# Nanobody mutations against a PilZ domain-containing protein

The target is a PilZ domain-containing protein from Clostridiaceae.

Target sequence: MVVEKRRYKRVKFDCEILYPTVIYNNEKRLFSDNCKLYTVDISEAGIALKSNFFIPKDAFITFFLRIEDHLPFRALVKVRWNKSSNGFFFCGGEFIALNLEDIHKIRTYITKHTNNMEV

Starting nanobody, numbered sequentially along the chain: QVQLVESGGGLVQAGGSLRLSCAASGFSVSKNAMHWYRQAPGKEREWVAAITQFFPGIHYADSVKGRFTISRDNAKNTVYLQMNSLKPEDTAVYYCNVAIGLRAGSFPAYWGQGTQVTVSS

Predicted structure:
Amino acid sequence: MVVEKRRYKRVKFDCEILYPTVIYNNEKRLFSDNCKLYTVDISEAGIALKSNFFIPKDAFITFFLRIEDHLPFRALVKVRWNKSSNGFFFCGGEFIALNLEDIHKIRTYITKHTNNMEV
Amino acid sequence: QVQLVESGGGLVQAGGSLRLSCAASGFSVSKNAMHWYRQAPGKEREWVAAITQFFPGIHYADSVKGRFTISRDNAKNTVYLQMNSLKPEDTAVYYCNVAIGLRAGSFPAYWGQGTQVTVSS
Repeated sequence: MVVEKRRYKRVKFDCEILYPTVIYNNEKRLFSDNCKLYTVDISEAGIALKSNFFIPKDAFITFFLRIEDHLPFRALVKVRWNKSSNGFFFCGGEFIALNLEDIHKIRTYITKHTNNMEV
Repeated sequence: QVQLVESGGGLVQAGGSLRLSCAASGFSVSKNAMHWYRQAPGKEREWVAAITQFFPGIHYADSVKGRFTISRDNAKNTVYLQMNSLKPEDTAVYYCNVAIGLRAGSFPAYWGQGTQVTVSS
């Protein structure tokens, strides 16, 4: 059964992330205004991102994430994969230590945007 | 008007070397992320290397690390791919690519017409 294999549903989520911090090999990097980072999709467990700069596998990314009109919360993501496509860098990773309130914000958003979650 | 013209492809024996060039016009290679991709017959296009305006700015796919070197000459507005220790699996059409005007949501990507690299055993 090819459909229904995923543990967590993913939905499109397109938002610009301003001033992310990338941590790799215990070194922090702050990026300039010319660095662009966008979300692509989101689930309760993780997020996919698109950027004009390279983000290594196993890096950590921290940023403020705002879902609809809720208050922003600080997200911490461990990068599990990266790839490049059509002139962009992509990466995906898992949320680290989300509290229940923030998980609920994500879950509610997913429910609103996946109508009839019979899959 | 943005243009990318690849050159330097050809037929080479395994273990040999080729240098590909991507001559760019209508934008500056020093201010944009420049990419090489390749597509072998019957396969999806795959990323090979990038040289970006940021530091550290040079990145490679695992399959080519240590064998390929990307570089640029800003005065000639040209990006190069030096390919050493070539293998038959490197046989593909090689494409130069840039995405310009990074706005939220979308921006145009430009591709050259490609240059054929054929590596015989």

All structures and binding outcomes here are computed predictions, not measurements.

## 1. G101L

What is the predicted effect of G101L, in CDR3, on binding?

Result: Improvement. The starting nanobody has no reliable placement on the target, whereas this mutant docks with L101 against target K36. Leucine may supply a nonpolar partner for the lysine's hydrocarbon stem. G101L is kept.

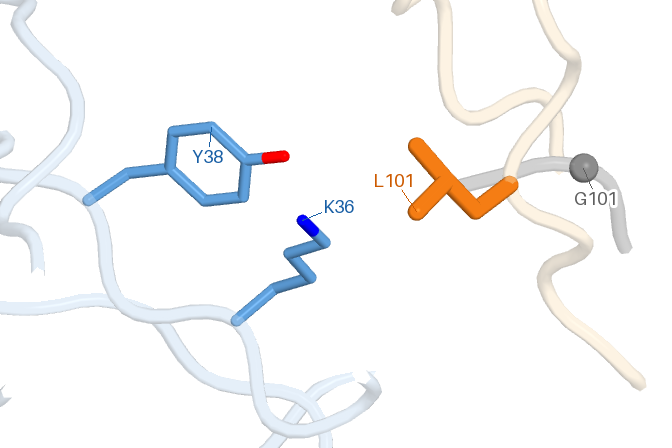
G101L beside target K36 and Y38, with the old side chain gray, the new one orange and target residues blue. In every panel, a dashed line is a polar contact in that particular model; the description keeps to bonds found in a majority of the models.

## 2. A50V

What happens to predicted binding with A50V, in CDR2?

Result: It gets much weaker. In the best design so far, A50 rests against target F89. With valine the complex becomes uncertain, suggesting little room for a branched side chain.

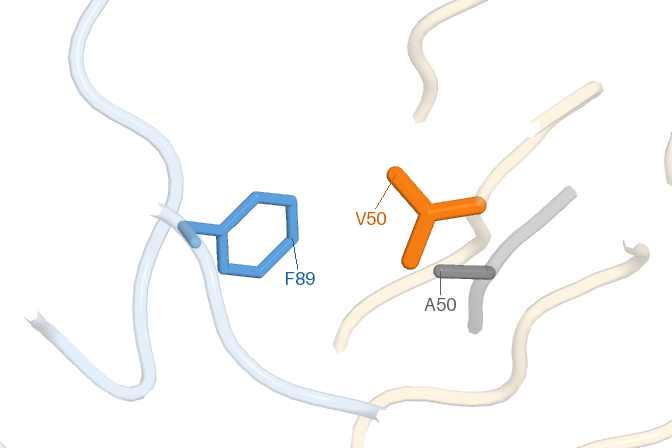
A50V beside target F89.

## 3. G105L

Is predicted binding lost with G105L, in CDR3?

Result: Yes, it declines sharply. G105 has no consistent target partner, yet the mutant cannot be placed reliably. The loop may need glycine's small size or backbone freedom.

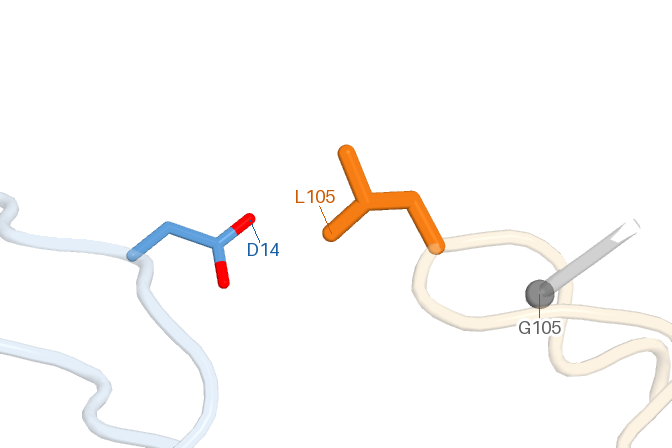
G105L overlaid on the earlier pose, with target D14.

## 4. A50V, Q53G, F54V and F55Y

In brief, how do the CDR2 mutations A50V, Q53G, F54V and F55Y affect predicted binding?

Result: A large decline. Beforehand, binder F54 lies against target C35, N52 and F53, while Q53 and F55 graze target N52 and R29, respectively. Afterward, no dependable complex emerges. A50V is damaging alone, so the other mutations cannot be judged.

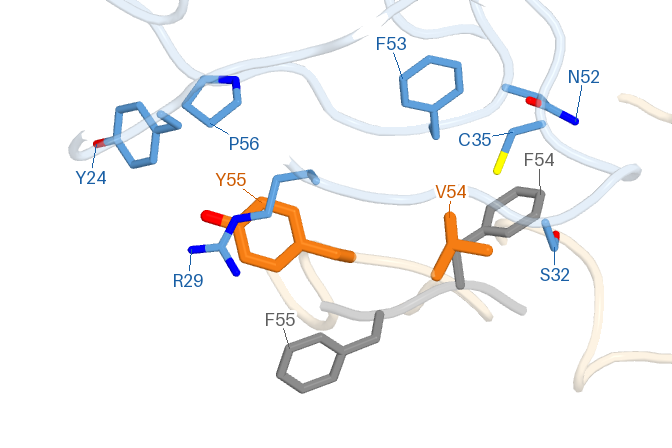
F54V and F55Y among target residues including R29, C35, N52 and F53.

## 5. T52N, H59Y, F107I and A109G

What is expected if we combine T52N and H59Y in CDR2 with F107I and A109G in CDR3?

Result: Predicted binding gets weaker. Before mutation, T52 meets target F89, H59 meets target F54, and A109 brushes target N86. F107 sits among target K36, Y38, N52 and F88. The mutant's placement is uncertain, and no single mutation can be blamed.

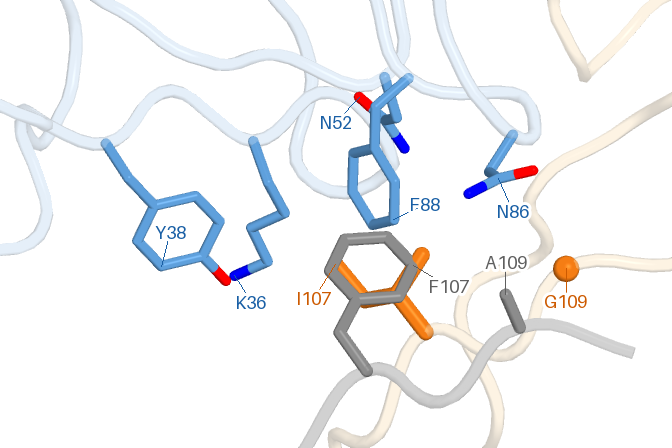
F107I and A109G with target K36, Y38, N52, N86 and F88.

## 6. P56R

Does P56R, in CDR2, cost any predicted binding?

Result: No, it brings a gain. Binder P56 has no stable contact, and the arginine lies near target R29. Two positive charges should repel, so the contacts do not explain the improvement. P56R is kept.

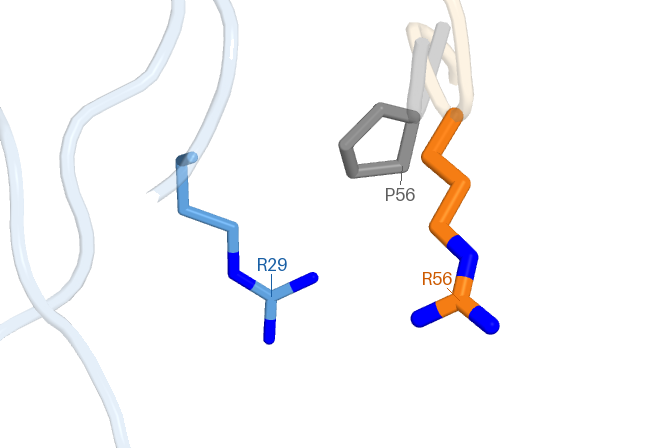
P56R beside target R29.

## 7. Q53W

Briefly, what is the predicted binding consequence of Q53W, in CDR2?

Result: A steep decline. Q53 only grazes target N52, whereas tryptophan covers target N34, C35 and N52. Meanwhile binder F54 trades target N34 and N52 for F31, and R56 leaves target R29. In this setting, the neighboring aromatic rings may compete for one patch.

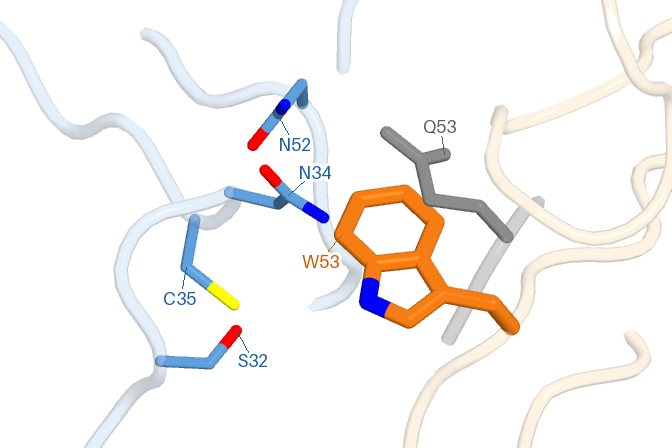
Q53W with target S32, N34, C35 and N52.

## 8. F107I

What happens to modelled binding with F107I alone, in CDR3?

Result: It weakens greatly. F107 contacts target K36, Y38 and F88, and isoleucine leaves no trustworthy docking arrangement. A flat ring probably fits these aromatic neighbors better than a shorter, branched chain.

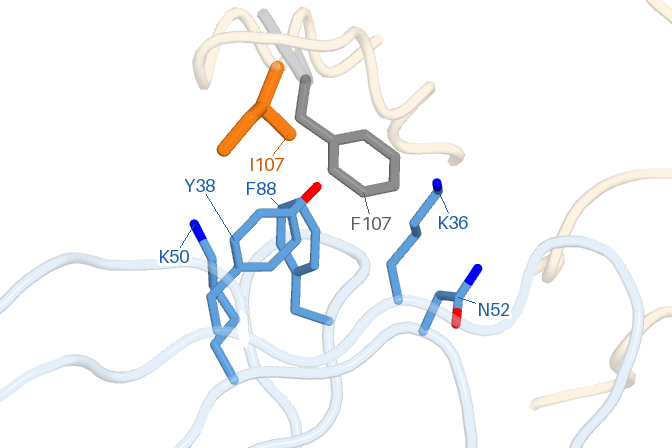
F107I overlaid on the earlier pose, with target K36, Y38, K50, N52 and F88.

## 9. A99L

Is predicted binding lost with A99L, in CDR3?

Result: Yes, it falls steeply. A99 tucks against target G87 and F88, while the mutant has no settled placement. Leucine is probably too bulky for such a close approach.

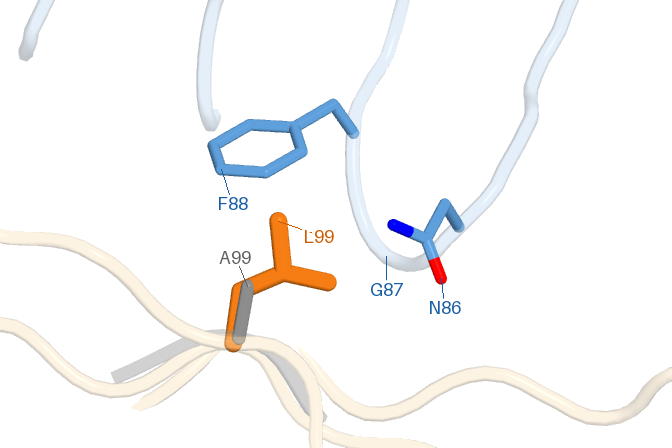
A99L overlaid on the earlier pose, with target N86, G87 and F88.

## 10. F54N

How would you sum up the predicted binding effect of F54N, in CDR2?

Result: A large decline. Binder F54 covers target N34, C35, N52 and F53, whereas asparagine meets only target F31. Q53 gains a hydrogen bond to the target N34 backbone and F107 reaches target N52, but these apparently cannot replace the ring's broad contact.

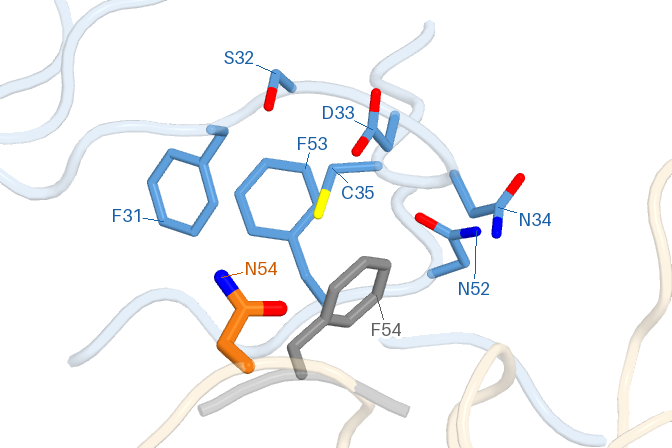
F54N among target residues including F31, N34, C35, N52 and F53.

## 11. T52E, Q53W, F55N and A109V

What happens to predicted binding with T52E, Q53W and F55N in CDR2, plus A109V in CDR3?

Result: It improves. Where T52 touches target F89, E52 instead lies against target F54 and hydrogen-bonds to its backbone. W53 covers target N34, C35, N52 and F53, and binder F54 gives up the first three. Position 55 still lacks a steady partner, and V109 retains alanine's contact with target N86.

Elsewhere, R56 now hydrogen-bonds to the target L30 backbone and leans on target F53, while F107 adds target N52. Since Q53W alone is harmful, its effect seems to depend on its companions, though none can be singled out. All four mutations are kept.

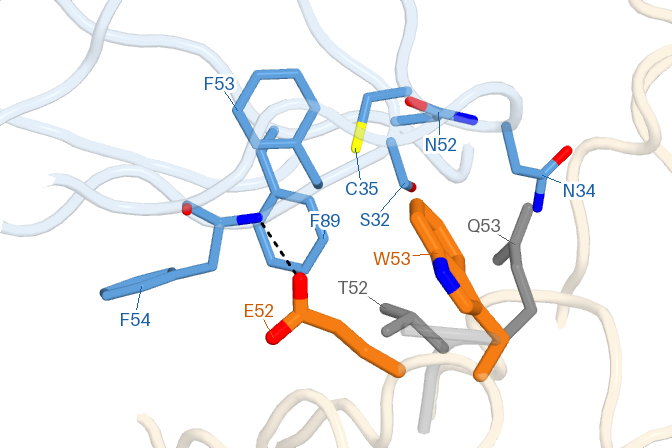
Q53W and T52E among target residues including N34, C35, N52, F53, F54 and F89.

## 12. N55F, I100V, P108R and V109S

Does predicted binding suffer with N55F in CDR2 and I100V, P108R and V109S in CDR3?

Result: Yes, severely. F55 gains contacts with target V22, Y24, R29 and P56, and binder F54 with target V22, R29 and C35. S109 replaces nonpolar contact with hydrogen bonds to target N86, while positions 100 and 108 remain unengaged.

However, E52 and R56 lose their hydrogen bonds to the target backbone, and R56 leaves target F53. The new contacts may draw CDR2 out of a better arrangement.

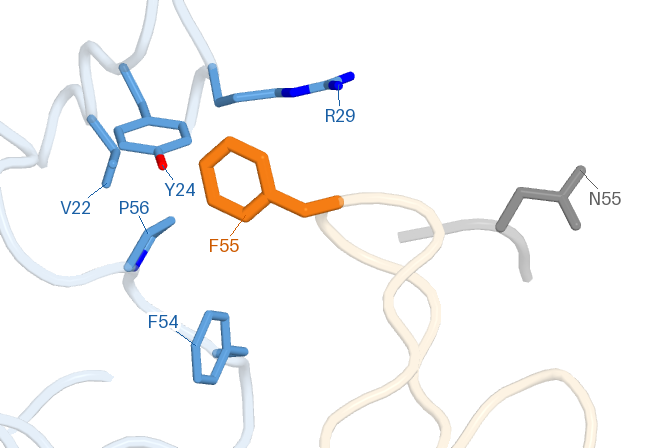
N55F with target V22, Y24, R29, F54 and P56, the old binder overlaid on the new pose.

## 13. R56V

In short, what does R56V, in CDR2, do to predicted binding?

Result: A sharp decline. The complex is no longer well defined. Valine's side chain cannot make arginine's hydrogen bond to the target L30 backbone and is probably too short to reach target F53.

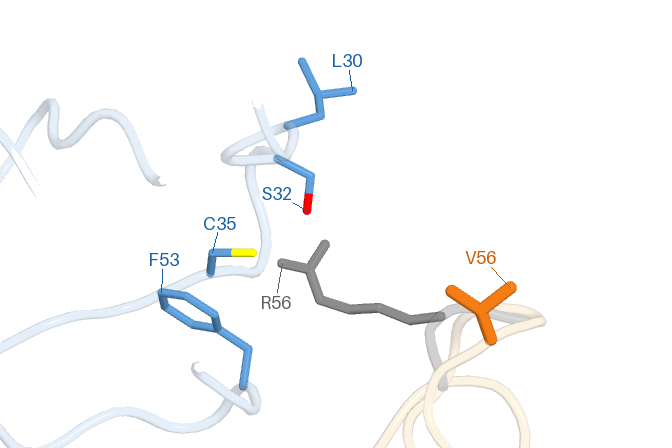
R56V overlaid on the earlier pose, with target L30, S32, C35 and F53.

## 14. A99P

What happens to computed binding if we choose A99P, in CDR3?

Result: It gets much weaker. Alanine's fit against target G87 and F88 gives way to an uncertain placement. Proline restricts the backbone and removes its amide hydrogen. Together with A99L, this suggests little tolerance for a change of shape here.

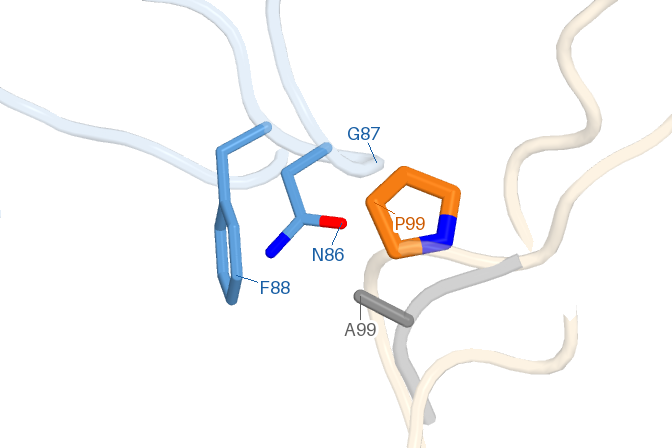
A99P overlaid on the earlier pose, with target N86, G87 and F88.

## 15. N97H

Is predicted binding lost with N97H, in CDR3?

Result: Yes, it drops greatly. N97 hydrogen-bonds to the target G87 backbone, and the mutant does not dock convincingly. Histidine can also form hydrogen bonds, but its larger ring probably has the wrong geometry.

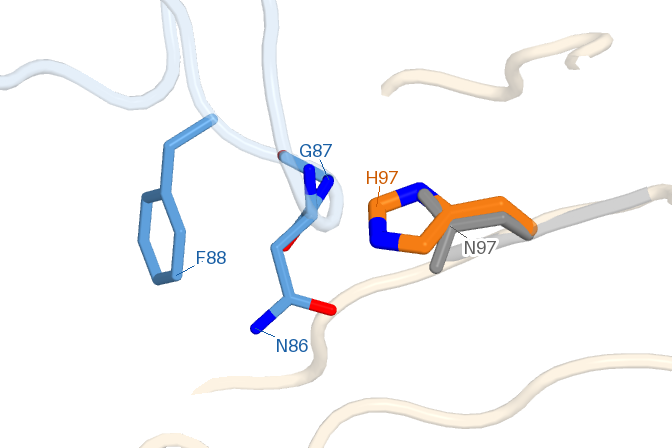
N97H overlaid on the earlier pose, with target N86, G87 and F88.

## 16. A50M, E52L, F107Y and V109I

What is the short verdict on predicted binding for A50M and E52L in CDR2 with F107Y and V109I in CDR3?

Result: A large decline. No reliable complex remains. Leucine cannot make E52's side-chain hydrogen bonds, and the other mutations add bulk at existing contacts: position 50 at target F89, 107 around target Y38 and F88, and 109 at target N86. Any of these could contribute.

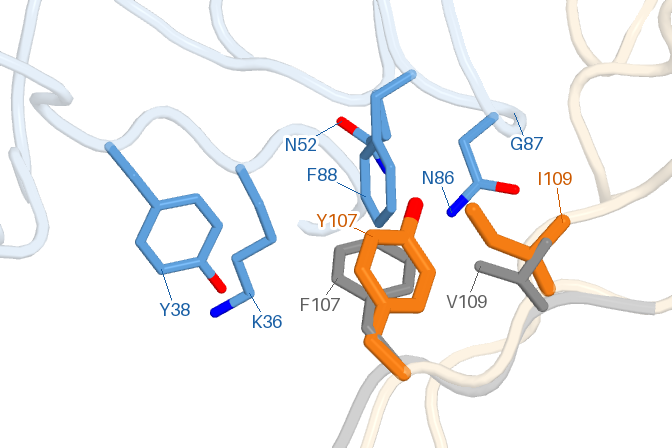
F107Y and V109I overlaid on the earlier pose, with target residues including K36, Y38, N86 and F88.

## 17. P108R

What happens to predicted binding with P108R alone, in CDR3?

Result: It improves. Neither residue contacts the target consistently, so the contacts offer no explanation. The same mutation is part of mutant 12, showing how a combination can hide a useful change. P108R is kept.

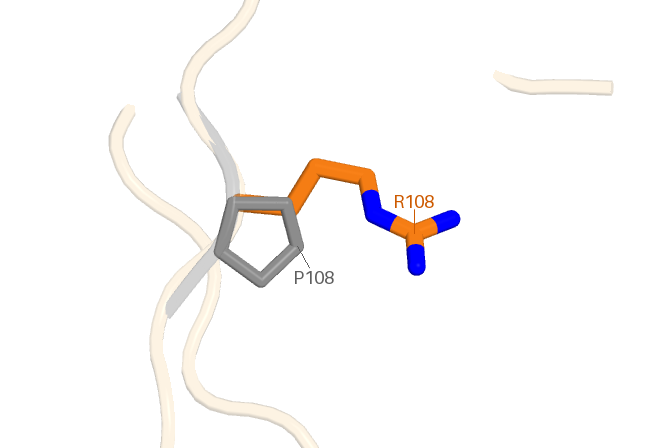
P108R, with no target residue close enough to draw.

## 18. F54S

Is predicted binding lost with F54S, in CDR2?

Result: No, it is roughly preserved. Neither phenylalanine nor serine has a steady target contact. W53 now covers the patch once held by binder F54, which probably explains the contrast with F54N. The best design so far retains F54.

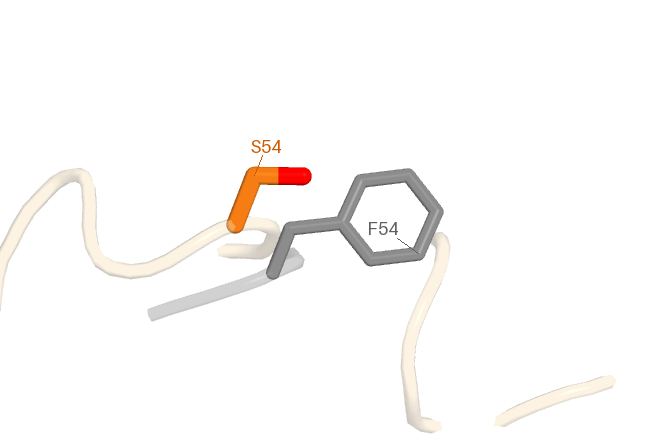
F54S, with no target residue close enough to draw.

## The final design

The overall best carries T52E, Q53W, F55N, P56R, G101L, P108R and A109V. Its interface is modelled with confidence, and its predicted binding is far better than the starting nanobody's.

Final sequence: QVQLVESGGGLVQAGGSLRLSCAASGFSVSKNAMHWYRQAPGKEREWVAAIEWFNRGIHYADSVKGRFTISRDNAKNTVYLQMNSLKPEDTAVYYCNVAILLRAGSFRVYWGQGTQVTVSS

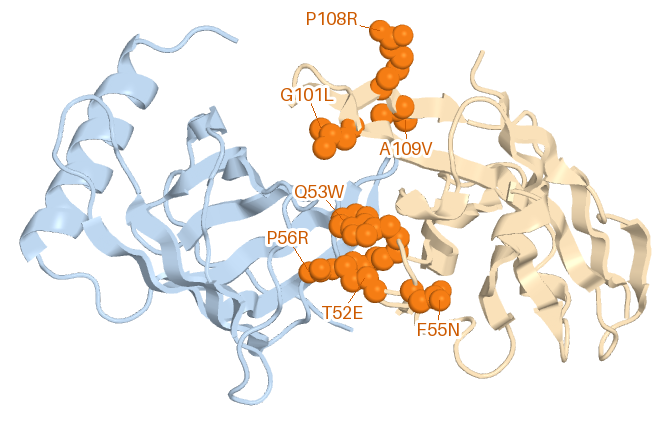
The final complex, with the target pale blue, the binder pale orange and side chains that differ from the start as orange spheres.

## What this target wants from a binder

The predictions favor a close fit around target residues 84–89. Binder H35, Y37 and N97 hydrogen-bond to this stretch's backbone, W111 hydrogen-bonds to target N86, and W47 rests on target S84. Small alanines are preferred at binder positions 50 and 99, and asparagine over histidine at 97.

Around target K36, Y38 and F88, they favor nonpolar leucine at binder position 101, phenylalanine at 107 and glycine at 105, whose backbone hydrogen-bonds to target Y38.

In CDR2, they favor one aromatic side chain over target N34, C35, N52 and F53. W53 supplies it, flanked by E52 and R56, long polar residues that reach the target backbone.

The models argue against adding bulk at binder positions 50, 99 or 105, placing proline at 99, removing an engaged aromatic ring, or trading CDR2's hydrogen bonds for extra hydrophobic contact.